# A three-helix minibinder against a DUF1232 domain-containing protein

The target, a DUF1232 domain-containing protein from Alcaligenaceae, has the sequence: MFSRNKSKVNNEASDTEYANSFKKIGSRLGKPLLEKGLTLYYALRSPKTPKWAKRVIYGALAYLFLPIDAIPDLLPGVGFTDDLSVVAGALVTIAAYITPEIKQKARDSMFKWFPKYKD

The starting minibinder, 71 residues long, has the sequence: SLKDIQEEAIQFADNLADEGIDDFKERLKKVIKQREKLIKKAEKEADSEEARAFLKFLKKNLKDLKEELNQ

The site centers on a largely nonpolar helical stretch of the target, from A88 to Y97, flanked by a loop bearing G79 and F80 and by the positively charged K103. All three binder helices contribute. Every structure and outcome described here is computed, and none has been measured. Each mutant is built on and compared with the incumbent, the best design so far.

## Around target A96, Y97 and K103

R27Y, in binder helix 2, ranks lower than the starting design. The arginine hydrogen-bonds to the backbone of target A96, whereas the mutant cannot be placed confidently on the target. A rigid phenol is probably a poor substitute for a long, flexible donor.

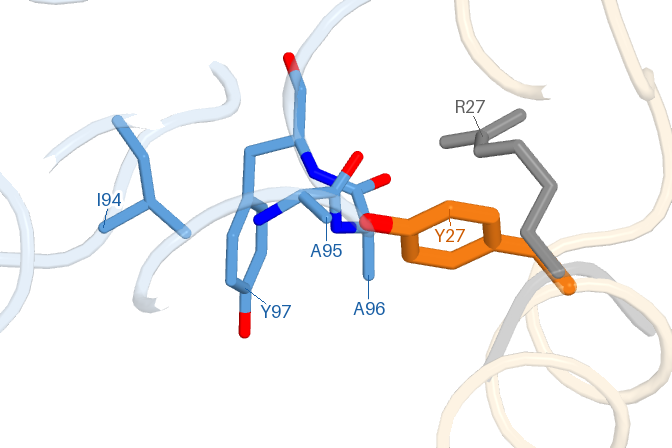
R27Y laid onto the earlier pose near target A95, A96 and Y97, with the old side chain gray, the new one orange and target residues blue. In every panel, a dashed line is a polar contact in that particular model; the text counts only contacts that most of the models share.

The pair A17G and E68D is disfavored by the calculation. In the incumbent, A17 of helix 1 rests against target I98 and K103, and E68 of helix 3 hydrogen-bonds to target Y97. The mutant has no reliable pose, which could reflect the missing methyl group, the shorter acid or both.

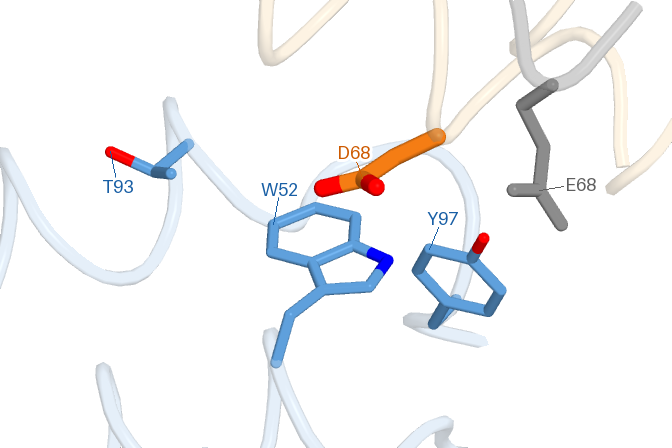
E68D laid onto the earlier pose, with target W52, T93 and Y97.

With A17S and E68P, predicted binding is weaker. The same contacts are at stake, and the placement is again uncertain. Serine adds polarity beside target I98, while proline removes the carboxylate and may distort the end of helix 3.

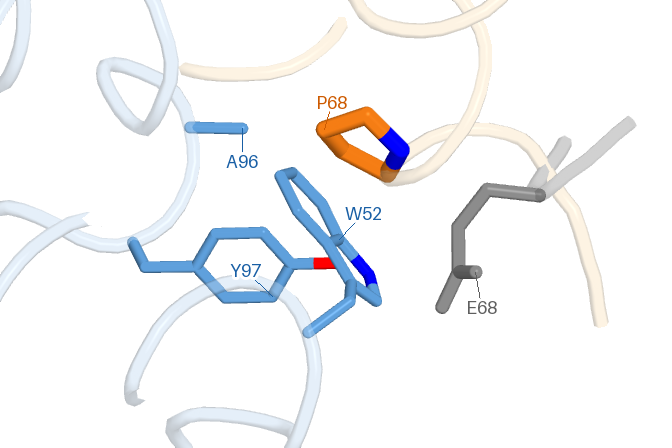
E68P laid onto the earlier pose, beside target W52, A96 and Y97.

## Helix 3 across target V92 and T93

Combining D18N with F57L gives a mutant that ranks lower. Binder D18 forms a salt bridge with target K103, and binder F57 lies against target V92. Losing either the charge or the aromatic surface could be costly, but no dependable complex emerges to tell them apart.

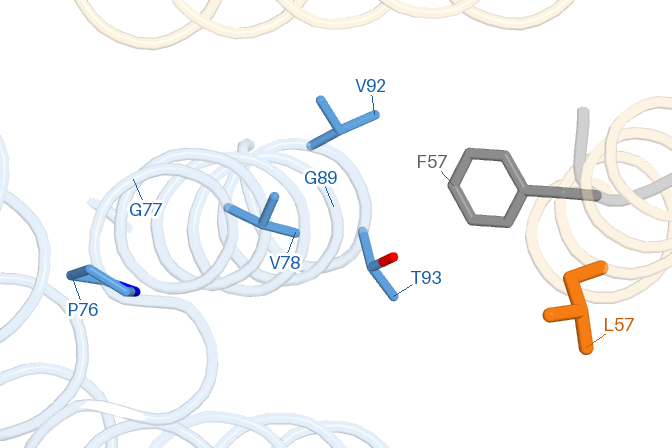
F57L, with target P76, V78, G89 and V92.

The calculation disfavors F57E with N61D, both in helix 3. Acids replace the ring on target V92 and an amide that grazes target T93. The mutant's position is unresolved, although burying charge on this surface would plausibly be expensive.

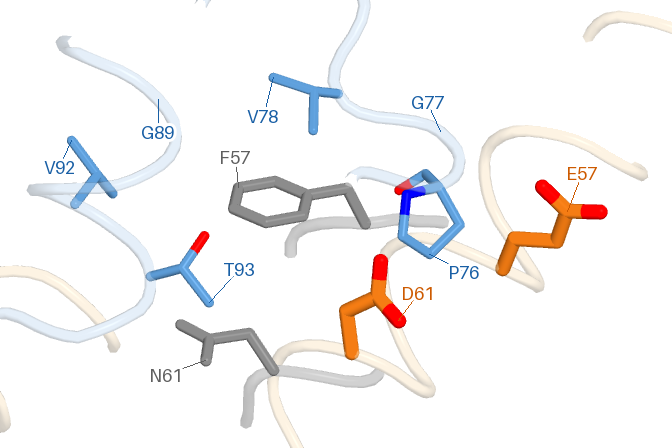
F57E and N61D laid onto the earlier pose, near target G89, V92 and T93.

R27L together with N61T weakens predicted binding. Leucine cannot reproduce the arginine's hydrogen bond to target A96, and threonine, near target T93, is a modest helix former. No convincing pose is found, and neither replacement can be blamed alone.

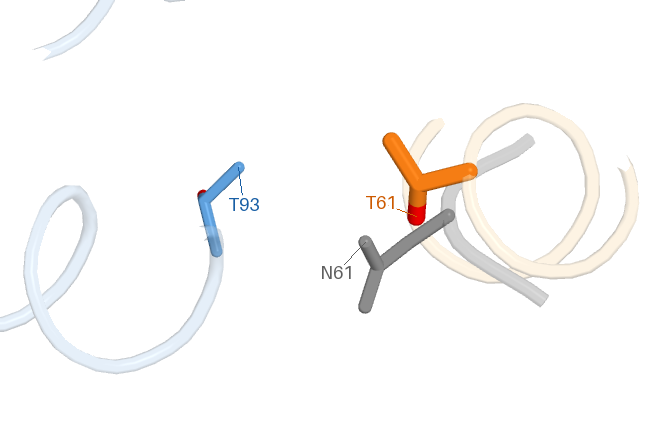
N61T laid onto the earlier pose, next to target T93.

On its own, F57S ranks lower. The ring that covers target V92 gives way to a small hydroxyl side chain, and the binder's placement becomes uncertain. Alongside the leucine and glutamate mutants, this suggests that binder position 57 needs a large nonpolar surface.

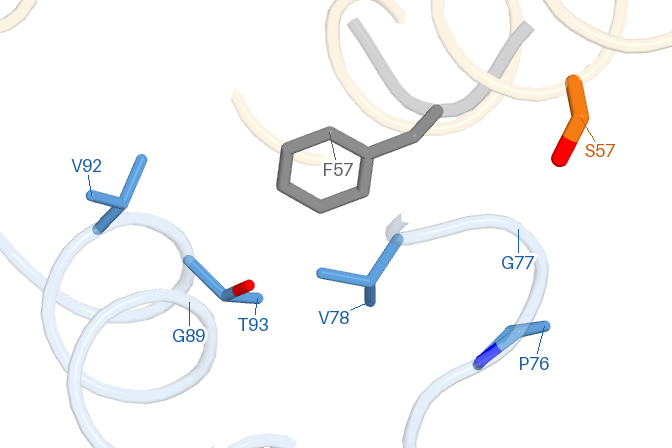
F57S laid onto the earlier pose, facing target V78, G89 and V92.

## Helix 1 and the end of helix 3

The mutant carrying Q6M and D64N ranks far higher and becomes the incumbent. In helix 1, Q6 touches target F80 and hydrogen-bonds to the backbone of target G79; methionine gives up that bond, keeps F80 and reaches target V92. In helix 3, D64 has no stable partner, whereas N64 leans on target W52.

The binder also shifts, bringing its E50, F57 and E68 against target V78, L75 and P50, respectively, while E68 loses its bond to target Y97. A less polar side chain at one position and a neutral one at the other may both suit their nonpolar neighbors, but their contributions cannot be separated.

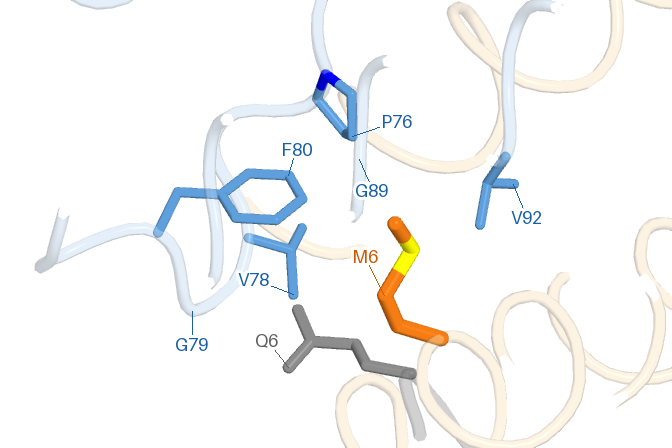
Q6M, with target G79, F80 and V92.

M6P makes predicted binding much weaker. The methionine's contacts with target F80 and V92 vanish, and proline finds no lasting partner. Far away, binder L65 and E68 leave target W52 and P50, suggesting that a disturbance in helix 1 affects the whole interface.

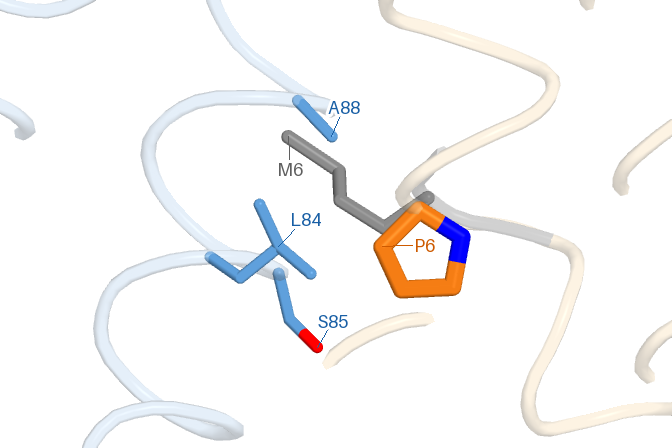
M6P near target L84, S85 and A88, with the old binder laid onto the new pose.

A17T is strongly disfavored. Alanine fits against target I98 and K103, but the threonine mutant has no trustworthy pose. Since the mutants containing glycine or serine also rank lower, this position appears to prefer a small, helix-forming, nonpolar residue.

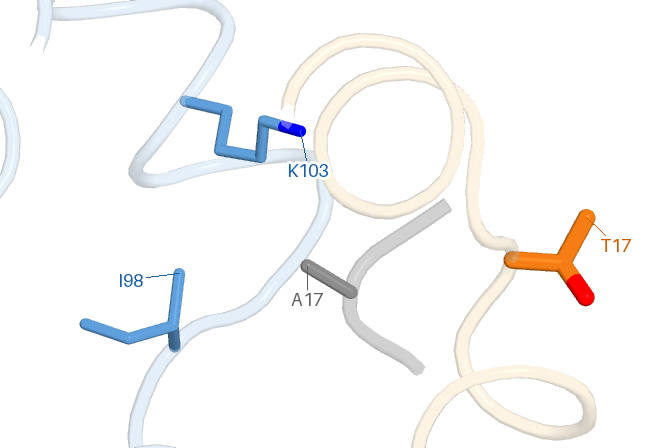
A17T laid onto the earlier pose, beside target I98 and K103.

The replacement I10F ranks far lower. Both side chains touch target A88 and V92, but binder M6 loses its contact with V92. The larger ring may crowd its neighbor, though the contacts only partly explain so large an effect.

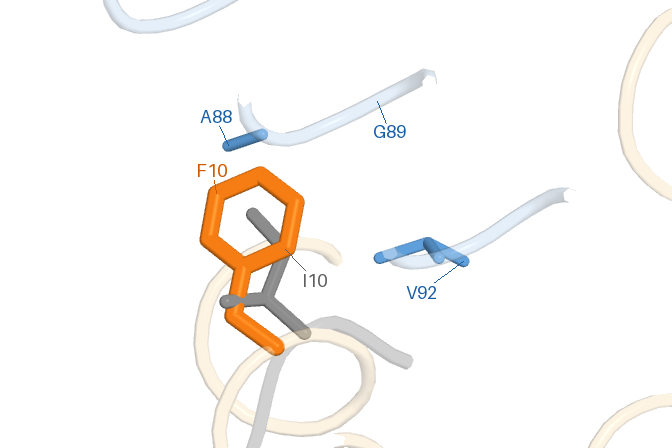
I10F, with target A88, G89 and V92.

## Helices 2 and 3 near target Y97 and W52

F24M is favored by the calculation and is carried forward. In helix 2, phenylalanine meets target A96 and Y97, whereas methionine meets target K48 and Y97. Binder R27 gains a hydrogen bond to the backbone of target I98, and binder L28 settles on target A96. The flexible side chain may let this helix seat more closely.

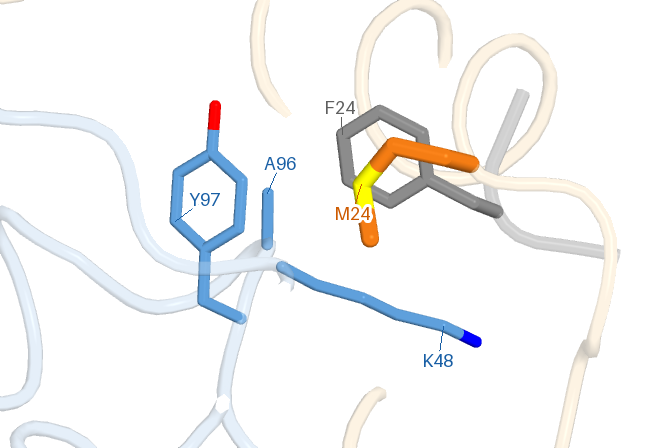
F24M, with target K48, A96 and Y97.

Predicted binding is much weaker with N61R. In the incumbent, binder N61 touches target T93 and hydrogen-bonds to its backbone. Arginine still touches T93 and adds target W52, and binder M6 gains target G89, but the hydrogen bond is lost. The extra contacts apparently do not make up for the fit of a compact amide.

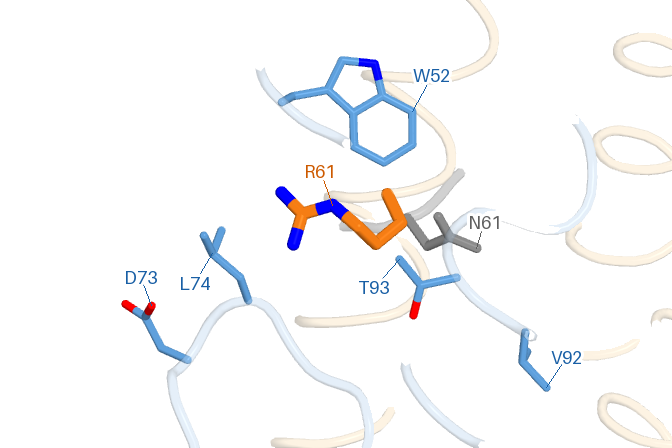
N61R, with target W52, V92 and T93.

## The target loop around F80 and the periphery

Introduced into the present incumbent, M6P ranks far lower. Binder M6 now lies against target P76 and V92, while proline only brushes target S85 in a different pose. Lost reach and a missing backbone NH are both plausible causes.

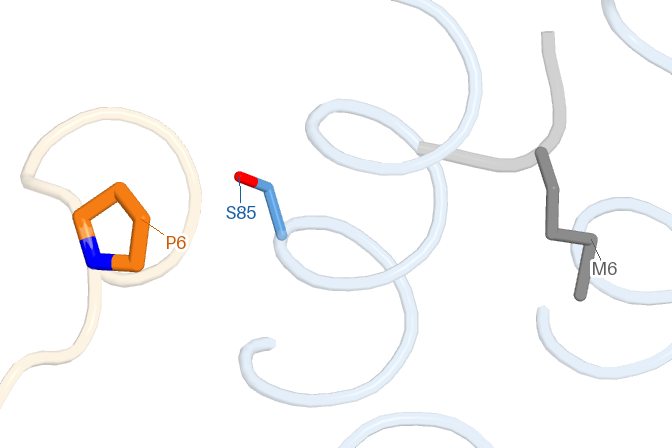
M6P beside target S85, with the old binder laid onto the new pose.

K3R leaves the ranking essentially unchanged and is not retained. The lysine, at the start of helix 1, has no regular partner. Arginine reaches target F80, and binder E50 gains a hydrogen bond to the backbone of target G79, but these peripheral additions seem to count for little.

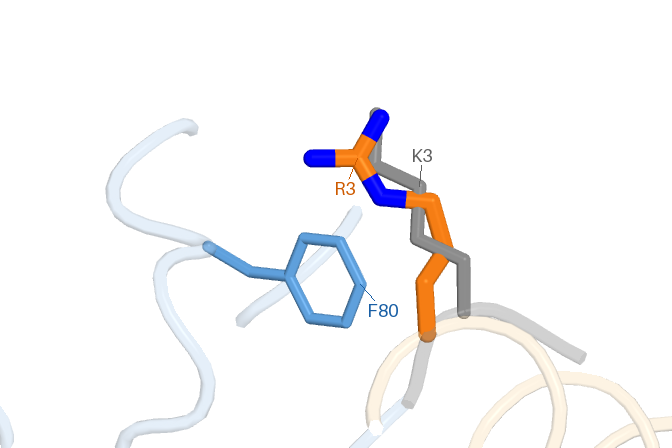
K3R, next to target F80.

M6P paired with E50T is disfavored. Proline trades the contacts with target P76 and V92 for a glancing one with target F80. In helix 3, T50 sits against target V78, where E50 only skims V78 and G79. The proline is the likelier liability, given its record as a single replacement.

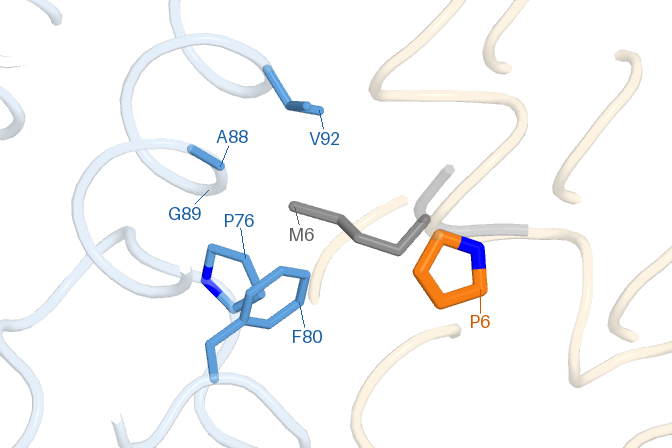
M6P, with target P76, F80 and V92.

With A42T, predicted binding is about the same, and the incumbent stands. Neither side chain at this helix 2 position engages the target consistently, which fits the neutral result.

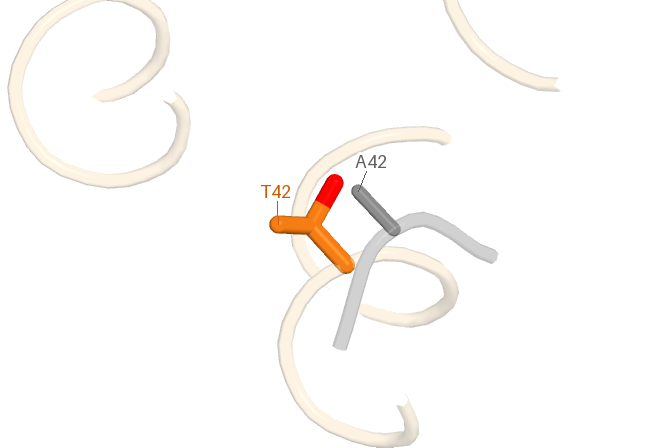
A42T, with no target residue near enough to be drawn.

## Helices 2 and 3 from target T81 to I98

R35V combined with E50T ranks higher, and both replacements are kept. Binder R35 hydrogen-bonds to the backbone of target V92, whereas valine makes nonpolar contact with that residue. Binder T50 exchanges the glutamate's faint contacts with target V78 and G79 for a hydrogen bond to target T81.

The pose shifts: binder M6 moves onto target L84, S85 and A88, binder M6 and I10 both leave target V92, and binder F57 leaves target L75. The shorter side chains may permit a closer fit, although neither is tested alone.

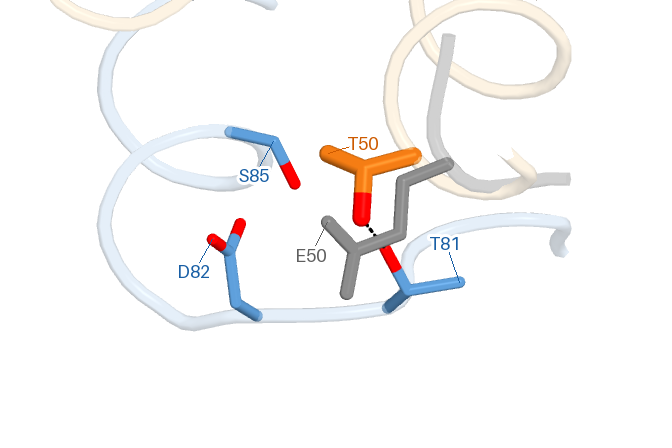
E50T near target T81, D82 and S85, with the old binder laid onto the new pose.

The calculation strongly disfavors R27K with E68D. Binder R27 rests on target A96 and hydrogen-bonds to the backbone of target A95, A96 and I98, while binder E68 touches target P50 and hydrogen-bonds to target W52. Both charges are preserved, yet the mutant cannot be reliably positioned. This suggests a need for the branched guanidinium group, the glutamate's length or both.

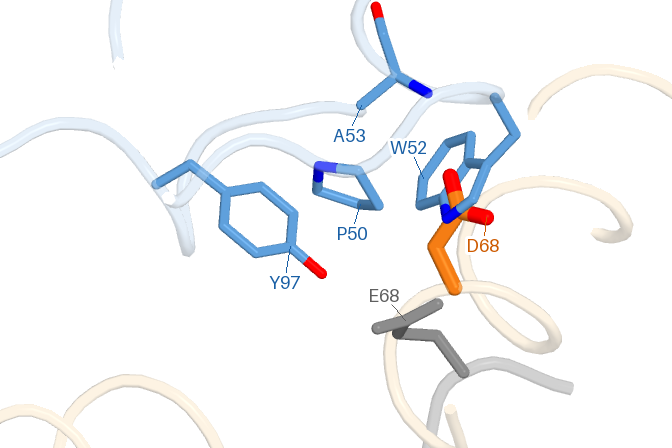
E68D laid onto the earlier pose, with target P50, W52 and Y97.

## What the target asks of a binder

The best design carries Q6M, F24M, R35V, E50T and D64N. It ranks far higher than the starting design, and its interface is predicted with confidence.

Its sequence is: SLKDIMEEAIQFADNLADEGIDDMKERLKKVIKQVEKLIKKAEKEADSETARAFLKFLKKNLKNLKEELNQ

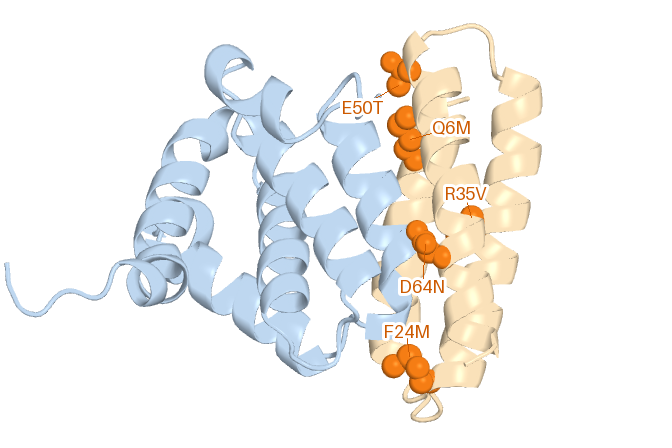
The final complex, with the target pale blue, the binder pale orange and side chains that differ from the start as orange spheres.

The predictions favor a nonpolar binder face along target L84 to Y97. Binder M6, I10, V35, F54 and F57 cover the stretch up to target V92, and binder M24, L28 and V31 surround target A96. Shape appears to matter as much as hydrophobicity: flexible methionines suit binder positions 6 and 24, isoleucine is preferred to phenylalanine at 10, alanine fits 17, and a large aromatic ring suits 57.

Around this face, the favored design sets R27 against the backbone of target A95, A96 and I98, and D14 and D18 against target K103, with D14 also reaching target K36. Binder T50 hydrogen-bonds to target T81, the compact amide of binder N61 meets target T93, and binder N64, L65 and E68 gather at target W52. Several of these preferences rest only on paired replacements or on the modelled contacts.

The predictions argue against proline at binder position 6, added bulk at 10, 17 or 61, small or charged residues at 57, and giving up arginine at 27. Changes at peripheral positions 3 and 42 bring no computed benefit.